The target is a bacterial DUF6917 domain-containing protein.

Target sequence: MNPQEDGDKLTVTGRLVKILVHRREDRGMSVDEWASRCVRSGEVHELVTTDQHDTTTGARVDRVGFLGFVEISEAGVVDRGDPVVIDGKRVGSVLGFDSCHFPNHYNILIAVDATVTGRELGLTPDMKVSIGPQP

Starting nanobody, numbered sequentially along its chain: EVQLVESGGGLVQPGRSLTLSCAASGFLDIVELLGWYRQAPGKQRELVAAIVLTVTTYIDSVRGRFTISRDNAKNSIYLQMNSLRPEDTALYYCARMRYTSPTEVKVKYWGQGTQVTVSS

In silico complex, binder last:
């Protein structure tokens, strides 16, 4: 978030449509150069936790815990630093994006202290996701 | 800003118990790696115990005697220290950490510390 450039915005919302339960220690994701991504209603994107917080473009991200896939309900702009809230509980903040599966979907990387999976957080399909400003 | 405030230290006799508390402010994520370090006179700080979600980790010298726990409603962690020994004498610090490898952590925020002294 750059307060010299960014004004107010609406929160992106969605719902989990698939839960993931695994982690990897040598995944090989790469932090995209963009600190922001626009997302449209109906798009399905992947939520991934990582304890690697280097945001340098191209930084390799190997330690990941997979949460699941979110279908976007209310469109908007996801920015690095945005809080990620699932089922009313704040999980972490957006680190950035990995595009290894583009154009199918993006991996939305979530900065956490220790990787966690959708099973470990007790996630279930249809739980609400919000990314961005919180009331 | 993140602040960590420890309490509960004191002077106790060997074999007795103490509970340390650490209240956190400024962060509310449910996935936070929190823990306790200690620094004995003339020694470096050492990790004692850590917790994330329900997973706990301890160094061998305290396993079975110390218990770390977390109260999400109060955004606090505790260290229950039983069967205290003179070698547990140290300044105890609350810390928030992040993994930097599968086995190593980096401390992001330190508390001010609370003194525990175990002596007759």
């Amino acid at each position: 978030m750059n307060p010299q450039e960014d004004g107010d915005k609406l929160t992106v919302t969605g719902r989990l449509v698939k839960i993931l339960v695994h982690r990897r220690e040598d995944r090989g994701m790469s932090v995209d150069e963009w600190a922001s991504r626009c997302v449209r209603s109906g798009e399905v994107h992947e939520l991934v936790t990582t304890d690697q917080h280097d945001t340098t473009t191209g930084a390799r991200v190997d330690r990941v815990g997979f949460l699941g896939f979110v279908e976007i309900s209310e469109a908007g702009v996801v920015d690095r630093g945005d809080p990620v809230v699932i089922d009313g509980k704040r999980v972490g903040s957006v680190l950035g994006f990995d595009s290894c599966h583009f154009p199918n979907h993006y991996n939305i990387l979530i900065a956490v202290d220790a990787t966690v999976t959708g099973r470990e957080l007790g996630l279930t399909p249809d739980m609400k996701v919000s990314i961005g400003p919180q009331p | 800003e993140v602040q960590l405030v420890e309490s509960g230290g004191g002077l106790v006799q060997p074999g007795r118990s103490l509970t340390l508390s650490c209240a956190a402010s400024g962060f509310l994520d449910i996935v936070e790696l929190l823990g306790w370090y200690r620094q004995a006179p003339g020694k470096q700080r050492e990790l004692v115990a850590a917790i994330v979600l329900t997973v706990t980790t301890y160094i061998d010298s305290v396993r079975g005697r110390f218990t770390i726990s977390r109260d999400n409603a109060k955004n606090s962690i505790y260290l229950q220290m039983n069967s205290l020994r003179p070698e547990d004498t140290a300044l105890y610090y609350c810390a928030r950490m992040r993994y930097t490898s599968p086995t190593e952590v980096k401390v992001k925020y330190w508390g001010q510390g609370t003194q525990v002294t175990v002596s007759s």

All structures and binding effects described here are computed, and none has been measured.

## Mutant 1: E32S/Y99R/T100S

E32S/Y99R/T100S is predicted to improve binding. In CDR3, R99 keeps the tyrosine's contact with target D51 and its backbone hydrogen bond to D113, but gives up contact with A114. S100 loses the backbone hydrogen bond to target R63, while position 32 in CDR1 only grazes target D113 before and after.

Removing a negative charge and adding a positive one may suit this acidic patch, although no single mutation can take the credit. The triple mutant becomes the running best.

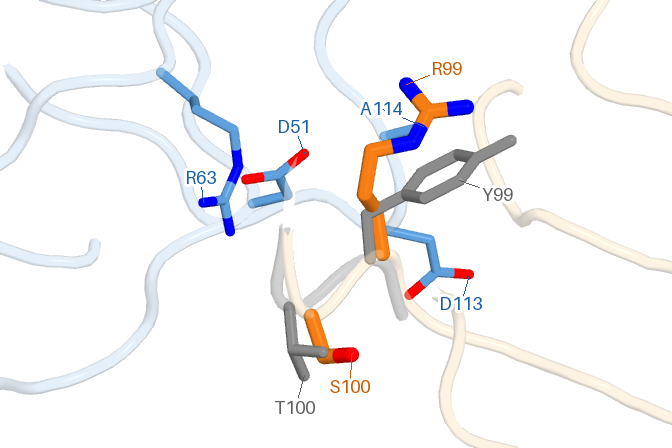
Y99R and T100S near target D51, R63, D113 and A114, with old side chains in gray, new ones in orange and target residues in blue. Here and below, any dashes link polar atoms that lie close in one sampled model; the text follows the consensus of the predictions, so the two can differ.

## Mutant 2: V31F/R98K/S101D

Introduced into the running best, V31F/R98K/S101D produces a large loss in predicted binding. Beforehand, V31 in CDR1 rests against target V112 and V116. In CDR3, R98 hydrogen-bonds to target H53 and contacts D113, and S101 brushes target R63.

The mutant cannot be placed reliably on the target, so its contacts are unknown. Phenylalanine may be too large for the valine's site, but the other mutations could equally be responsible. None is kept.

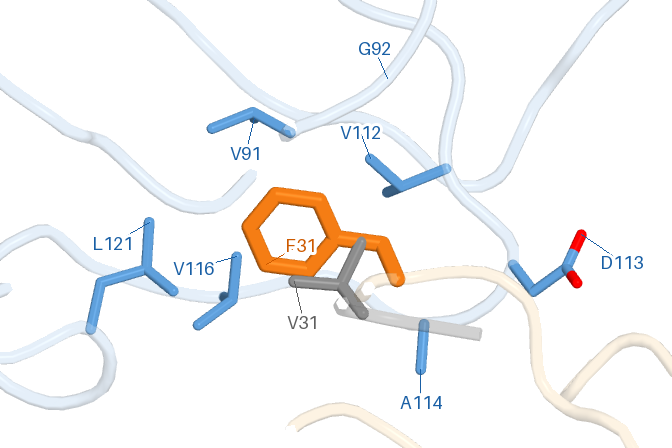
V31F among target V91, V112, V116 and L121.

## Mutant 3: S32F

Relative to the running best, S32F seems to disfavor complex formation in the model. Like serine, the phenylalanine hardly reaches target D113. Elsewhere, binder K108 loses its salt bridge to D113, and contact with target V91 passes from binder I30 to V31. The ring may disturb its neighbors while adding little itself, and S32 stays.

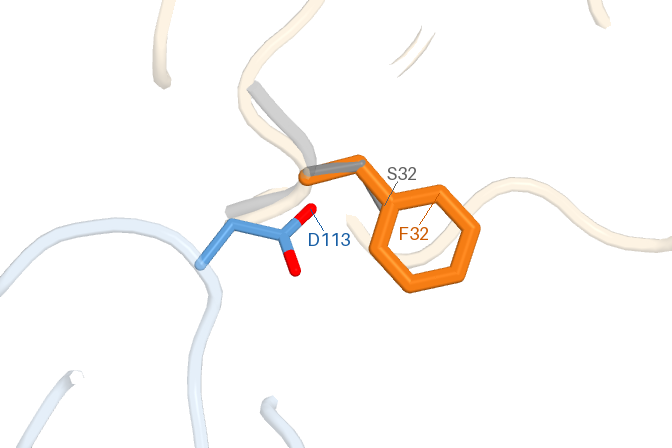
S32F beside target D113.

## Mutant 4: D29Q

D29Q weakens the predicted association with the target. This CDR1 position still lies against target R90, V91 and G92, but the neutral amide cannot make the aspartate's salt bridge with R90. The lost negative charge is the likely cause, and D29 is retained.

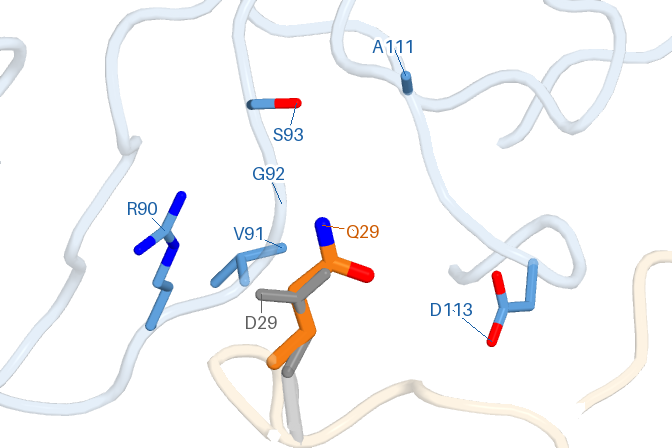
D29Q alongside target R90, V91 and G92.

## Mutant 5: M97R/R98Y/R99Y

M97R/R98Y/R99Y is predicted to weaken binding sharply. In the running best, M97 has little contact with the target, whereas R98 engages target H53 and D113, and R99 engages target D51 and the D113 backbone. The mutant yields no dependable bound structure. Removing both arginines from an acidic surface is a plausible cause, but it cannot be separated from M97R, and all three mutations are dropped.

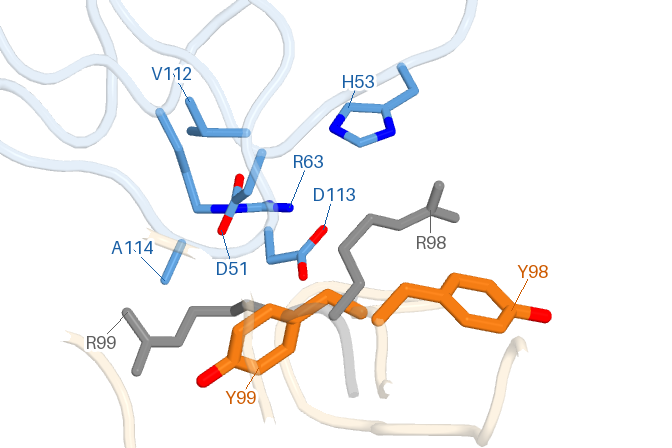
R98Y and R99Y with target D51, H53, R63 and D113.

## Mutant 6: V55R

Introduced into the running best, V55R produces a gain in predicted binding. The valine, in CDR2, has no consistent contact with the target. The longer arginine forms a salt bridge with target E120 and a hydrogen bond to the T115 backbone, which apparently outweigh its proximity to the positive target R23. Binder V31 and V52 also gain contacts with target V91 and A114, respectively. V55R is carried forward.

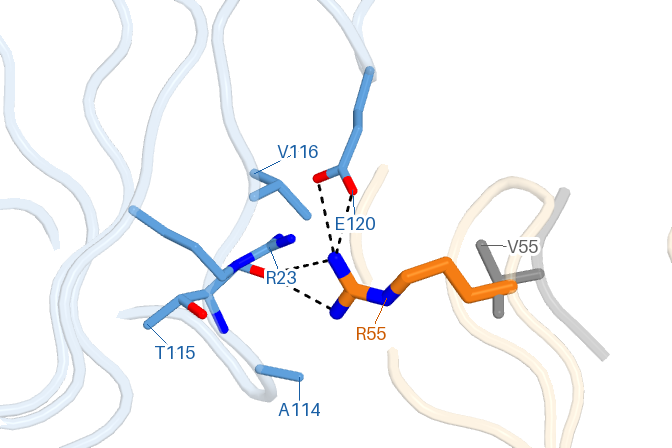
V55R near target R23, T115 and E120.

## Mutant 7: L53V

Relative to the running best, L53V seems to favor complex formation in the model. The CDR2 leucine touches target V116, E120 and L121, while valine keeps only the L121 contact. The contacts do not explain the gain, though a shorter hydrophobic side chain may fit more easily against this helix. L53V joins the running best.

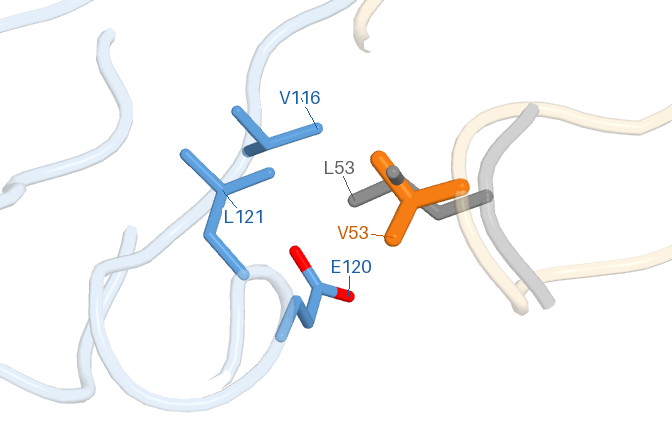
L53V facing target V116, E120 and L121.

## Mutant 8: V52W

V52W weakens the computed association with the target. Tryptophan keeps the valine's contact with target A114 and extends to V116, and CDR3 picks up some contacts too. However, binder R55 loses its hydrogen bond to the target T115 backbone, and binder V31 loses target V91. The bulky ring may cost more by shifting its neighbors than it gains in packing, so V52 stays.

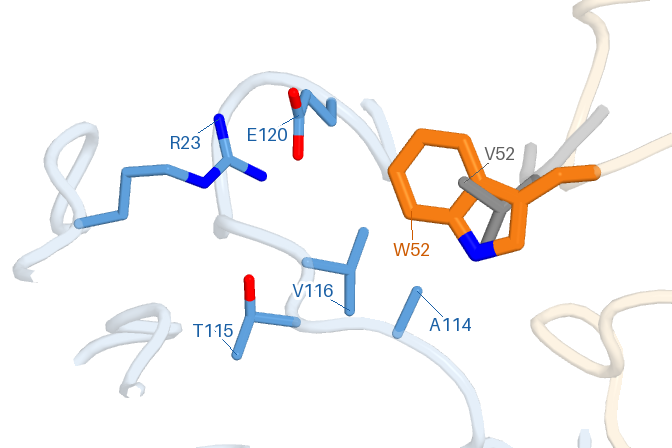
V52W beside target A114, T115 and V116.

## Mutant 9: R55V

R55V is predicted to weaken binding. Restoring valine removes the salt bridge with target E120 and the hydrogen bond to T115, and binder V52 loses its contact with target A114. Relief from the like charge of target R23 does not appear to compensate. This mirrors mutant 6, now with V53 in place, and R55 is retained.

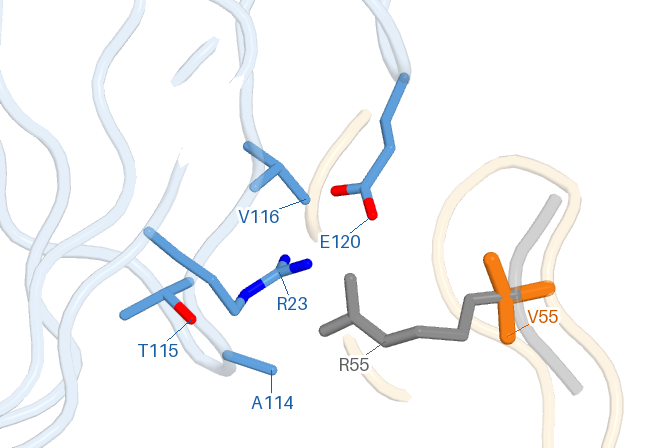
R55V near target R23, T115 and E120.

## Mutant 10: D29E

Introduced into the running best, D29E produces essentially no net change in predicted binding. Glutamate stays against target R90 and V91, but the salt bridge with R90 is gone. D29Q also loses that bridge and fares worse, which suggests that a negative charge near R90 matters more than the exact pairing. The running best keeps D29.

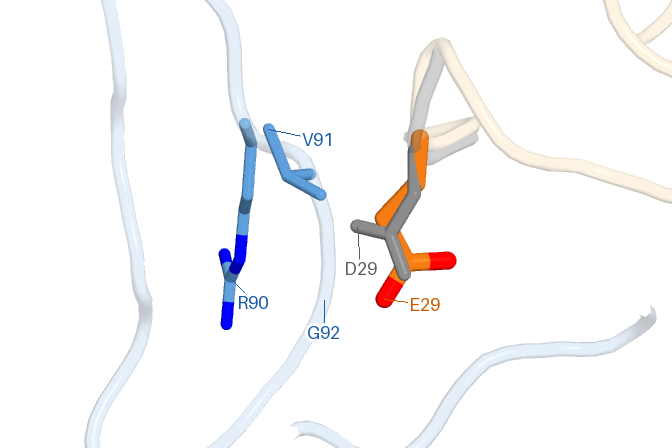
D29E alongside target R90, V91 and G92.

## Mutant 11: S101W

Relative to the running best, S101W seems to strongly disfavor complex formation in the model. Serine only skims target R63, whereas tryptophan lies against it. That added contact does not explain the loss. One possibility is that this part of CDR3 cannot accommodate a large ring without strain. The mutation is discarded.

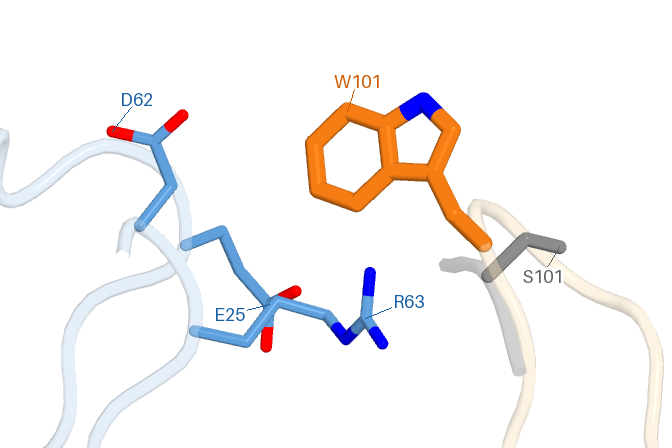
S101W with target E25, D62 and R63.

## Mutant 12: S101G

S101G does not appreciably alter the predicted association with the target. Glycine, like serine, makes only marginal contact with target R63. Taken with S101W, this suggests that small size matters here and the hydroxyl is dispensable. S101 stays.

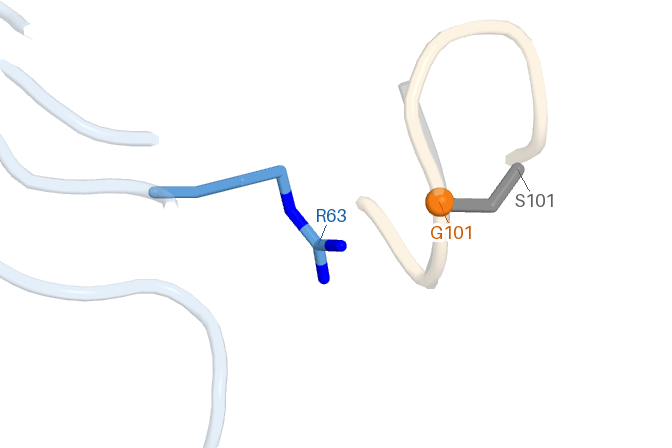
S101G beside target R63.

## Mutant 13: S32Y/R55Y/R96H

S32Y/R55Y/R96H is predicted to weaken binding greatly. Y55 touches target E120 but lacks the arginine's salt bridge and its hydrogen bond to T115. In CDR3, H96 makes a hydrogen bond to target D113 where R96 makes a salt bridge, and Y32 scarcely reaches the same aspartate.

The lost charge pairs probably contribute, and a ring at position 32 is already unfavorable in mutant 3. The cost of R96H alone remains unknown, and none of the three is kept.

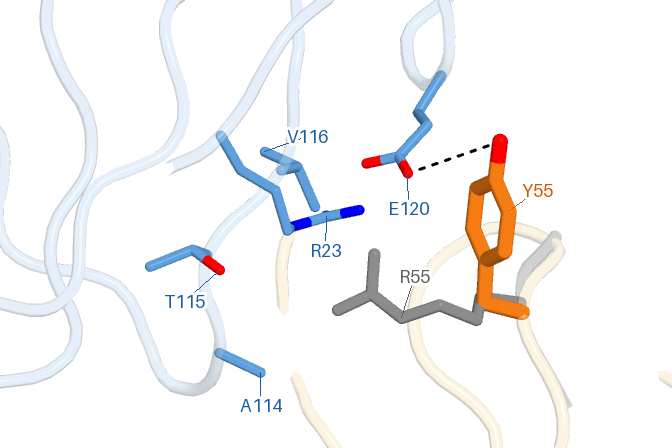
R55Y near target R23, T115 and E120.

## Mutant 14: P102Q

Introduced into the running best, P102Q produces no clear change in computed binding. The CDR3 proline sits at the fringe of the interface, near target E25 and R63. Glutamine makes fuller contact with E25 to no evident benefit, so P102 remains.

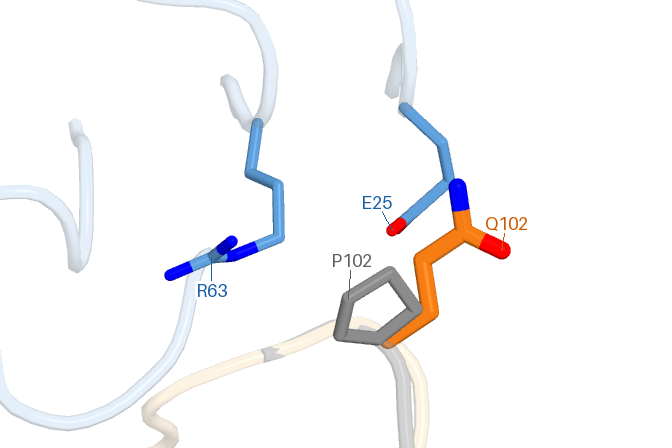
P102Q with target E25 and R63.

## Mutant 15: R99L

Relative to the running best, R99L seems to strongly disfavor formation of the modelled complex. In the current design, R99 forms salt bridges with target E25 and D51, despite lying close to the positive target R63. Leucine keeps the backbone hydrogen bond to target D113 and touches D51 and A114, but cannot pair with either acid. Since the backbone interaction survives, the arginine's charge is probably what matters. R99 is retained.

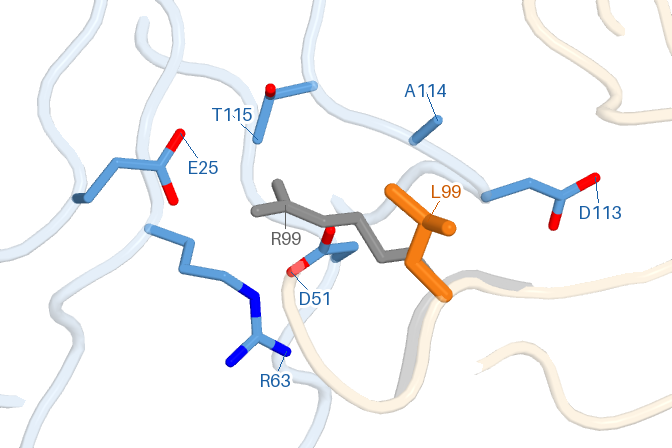
R99L among target E25, D51, R63, D113 and A114.

## Mutant 16: L33R/R98H/P102Q

L33R/R98H/P102Q greatly weakens the predicted association with the target. The contacts change too little to explain this. R33 in CDR1 keeps the backbone hydrogen bond to target D113, H98 still bonds to the target D51 backbone and touches H53 and D113, and Q102 stays peripheral. P102Q is neutral alone, so suspicion falls on L33R, R98H or both. The running best is unchanged.

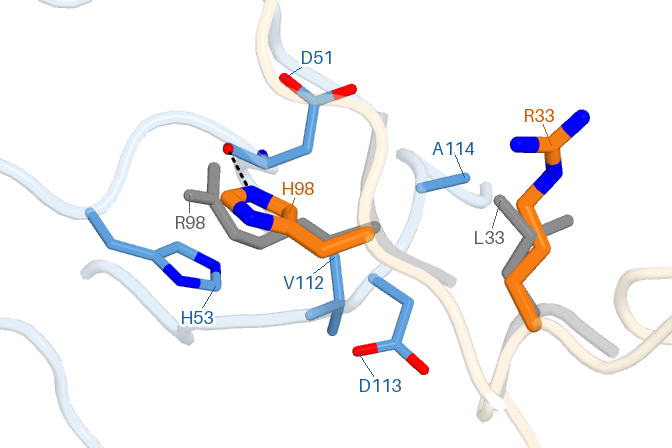
L33R and R98H with target D51, H53 and D113.

## Mutant 17: I30V

I30V is predicted to have little or no effect on binding. Both residues lie against target K89 and V91 and make a main-chain hydrogen bond with the R90 backbone. The extra methyl group of isoleucine appears unnecessary at this CDR1 position, but removing it gains nothing and I30 stays.

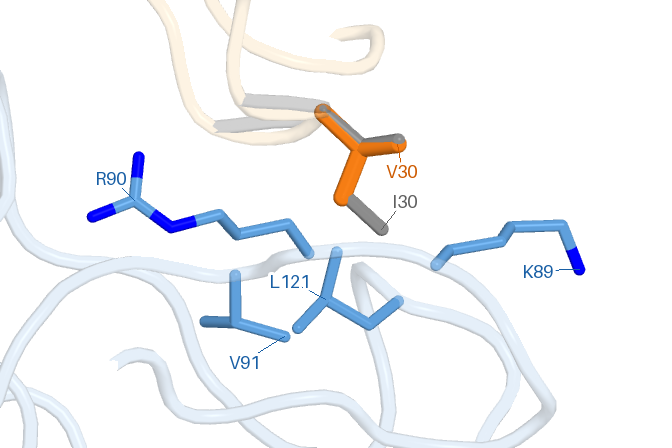
I30V alongside target K89, R90 and V91.

## Mutant 18: M97D

Introduced into the running best, M97D produces a large loss in predicted binding. Neither residue does more than graze target D113, so direct contacts do not account for it. Aspartate may be unfavorable near the acidic target surface, or methionine may help support the shape of CDR3. M97 is retained.

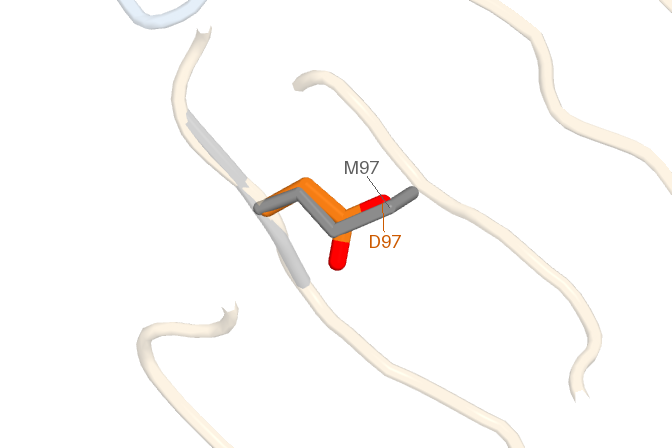
M97D, with no target residue close enough to be drawn.

## The resulting design

The best design overall is mutant 7, which carries E32S/L53V/V55R/Y99R/T100S. It is predicted to bind far better than the starting nanobody, and its interface is modelled with confidence.

Final sequence: EVQLVESGGGLVQPGRSLTLSCAASGFLDIVSLLGWYRQAPGKQRELVAAIVVTRTTYIDSVRGRFTISRDNAKNSIYLQMNSLRPEDTALYYCARMRRSSPTEVKVKYWGQGTQVTVSS

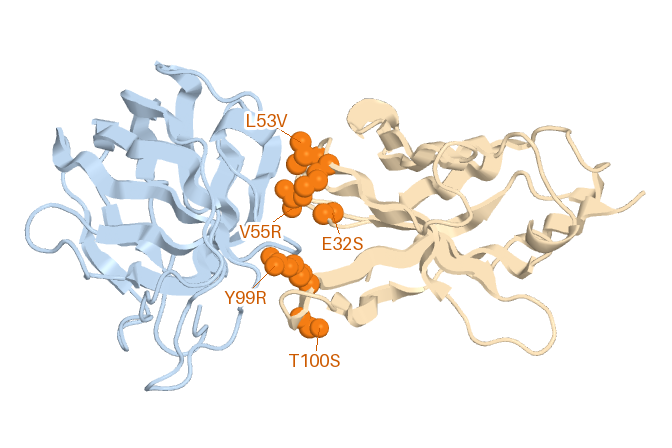
The whole final complex, with the target in pale blue, the binder in pale orange and the side chains that differ from the start as orange spheres.

## What the target wants from a binder

The predictions favor long, positively charged side chains facing the target's acidic residues. The best evidence is for binder R99, paired with target E25 and D51, and binder R55, which reaches target E120 and the T115 backbone. Target D113 is central, making salt bridges with binder R96 and K108 and hydrogen bonds with the backbones of binder L33 and R99. Binder R98 lies against target H53 and D113. Keeping L33, R96, R98 and K108 is prudent, although none is tested alone.

Along the target strand from K89 to G92, the predictions favor an acidic residue at binder position 29 and accept isoleucine or valine at 30. Compact hydrophobic side chains suit the surface formed by target V91, V112, A114, V116 and L121, which the binder covers with V31, V52 and V53.

The models argue against large rings at binder positions 32, 52 and 101, and possibly 31, even where they add contact. They also disfavor aspartate at 97 and the loss of charge at 29, 55 or 99.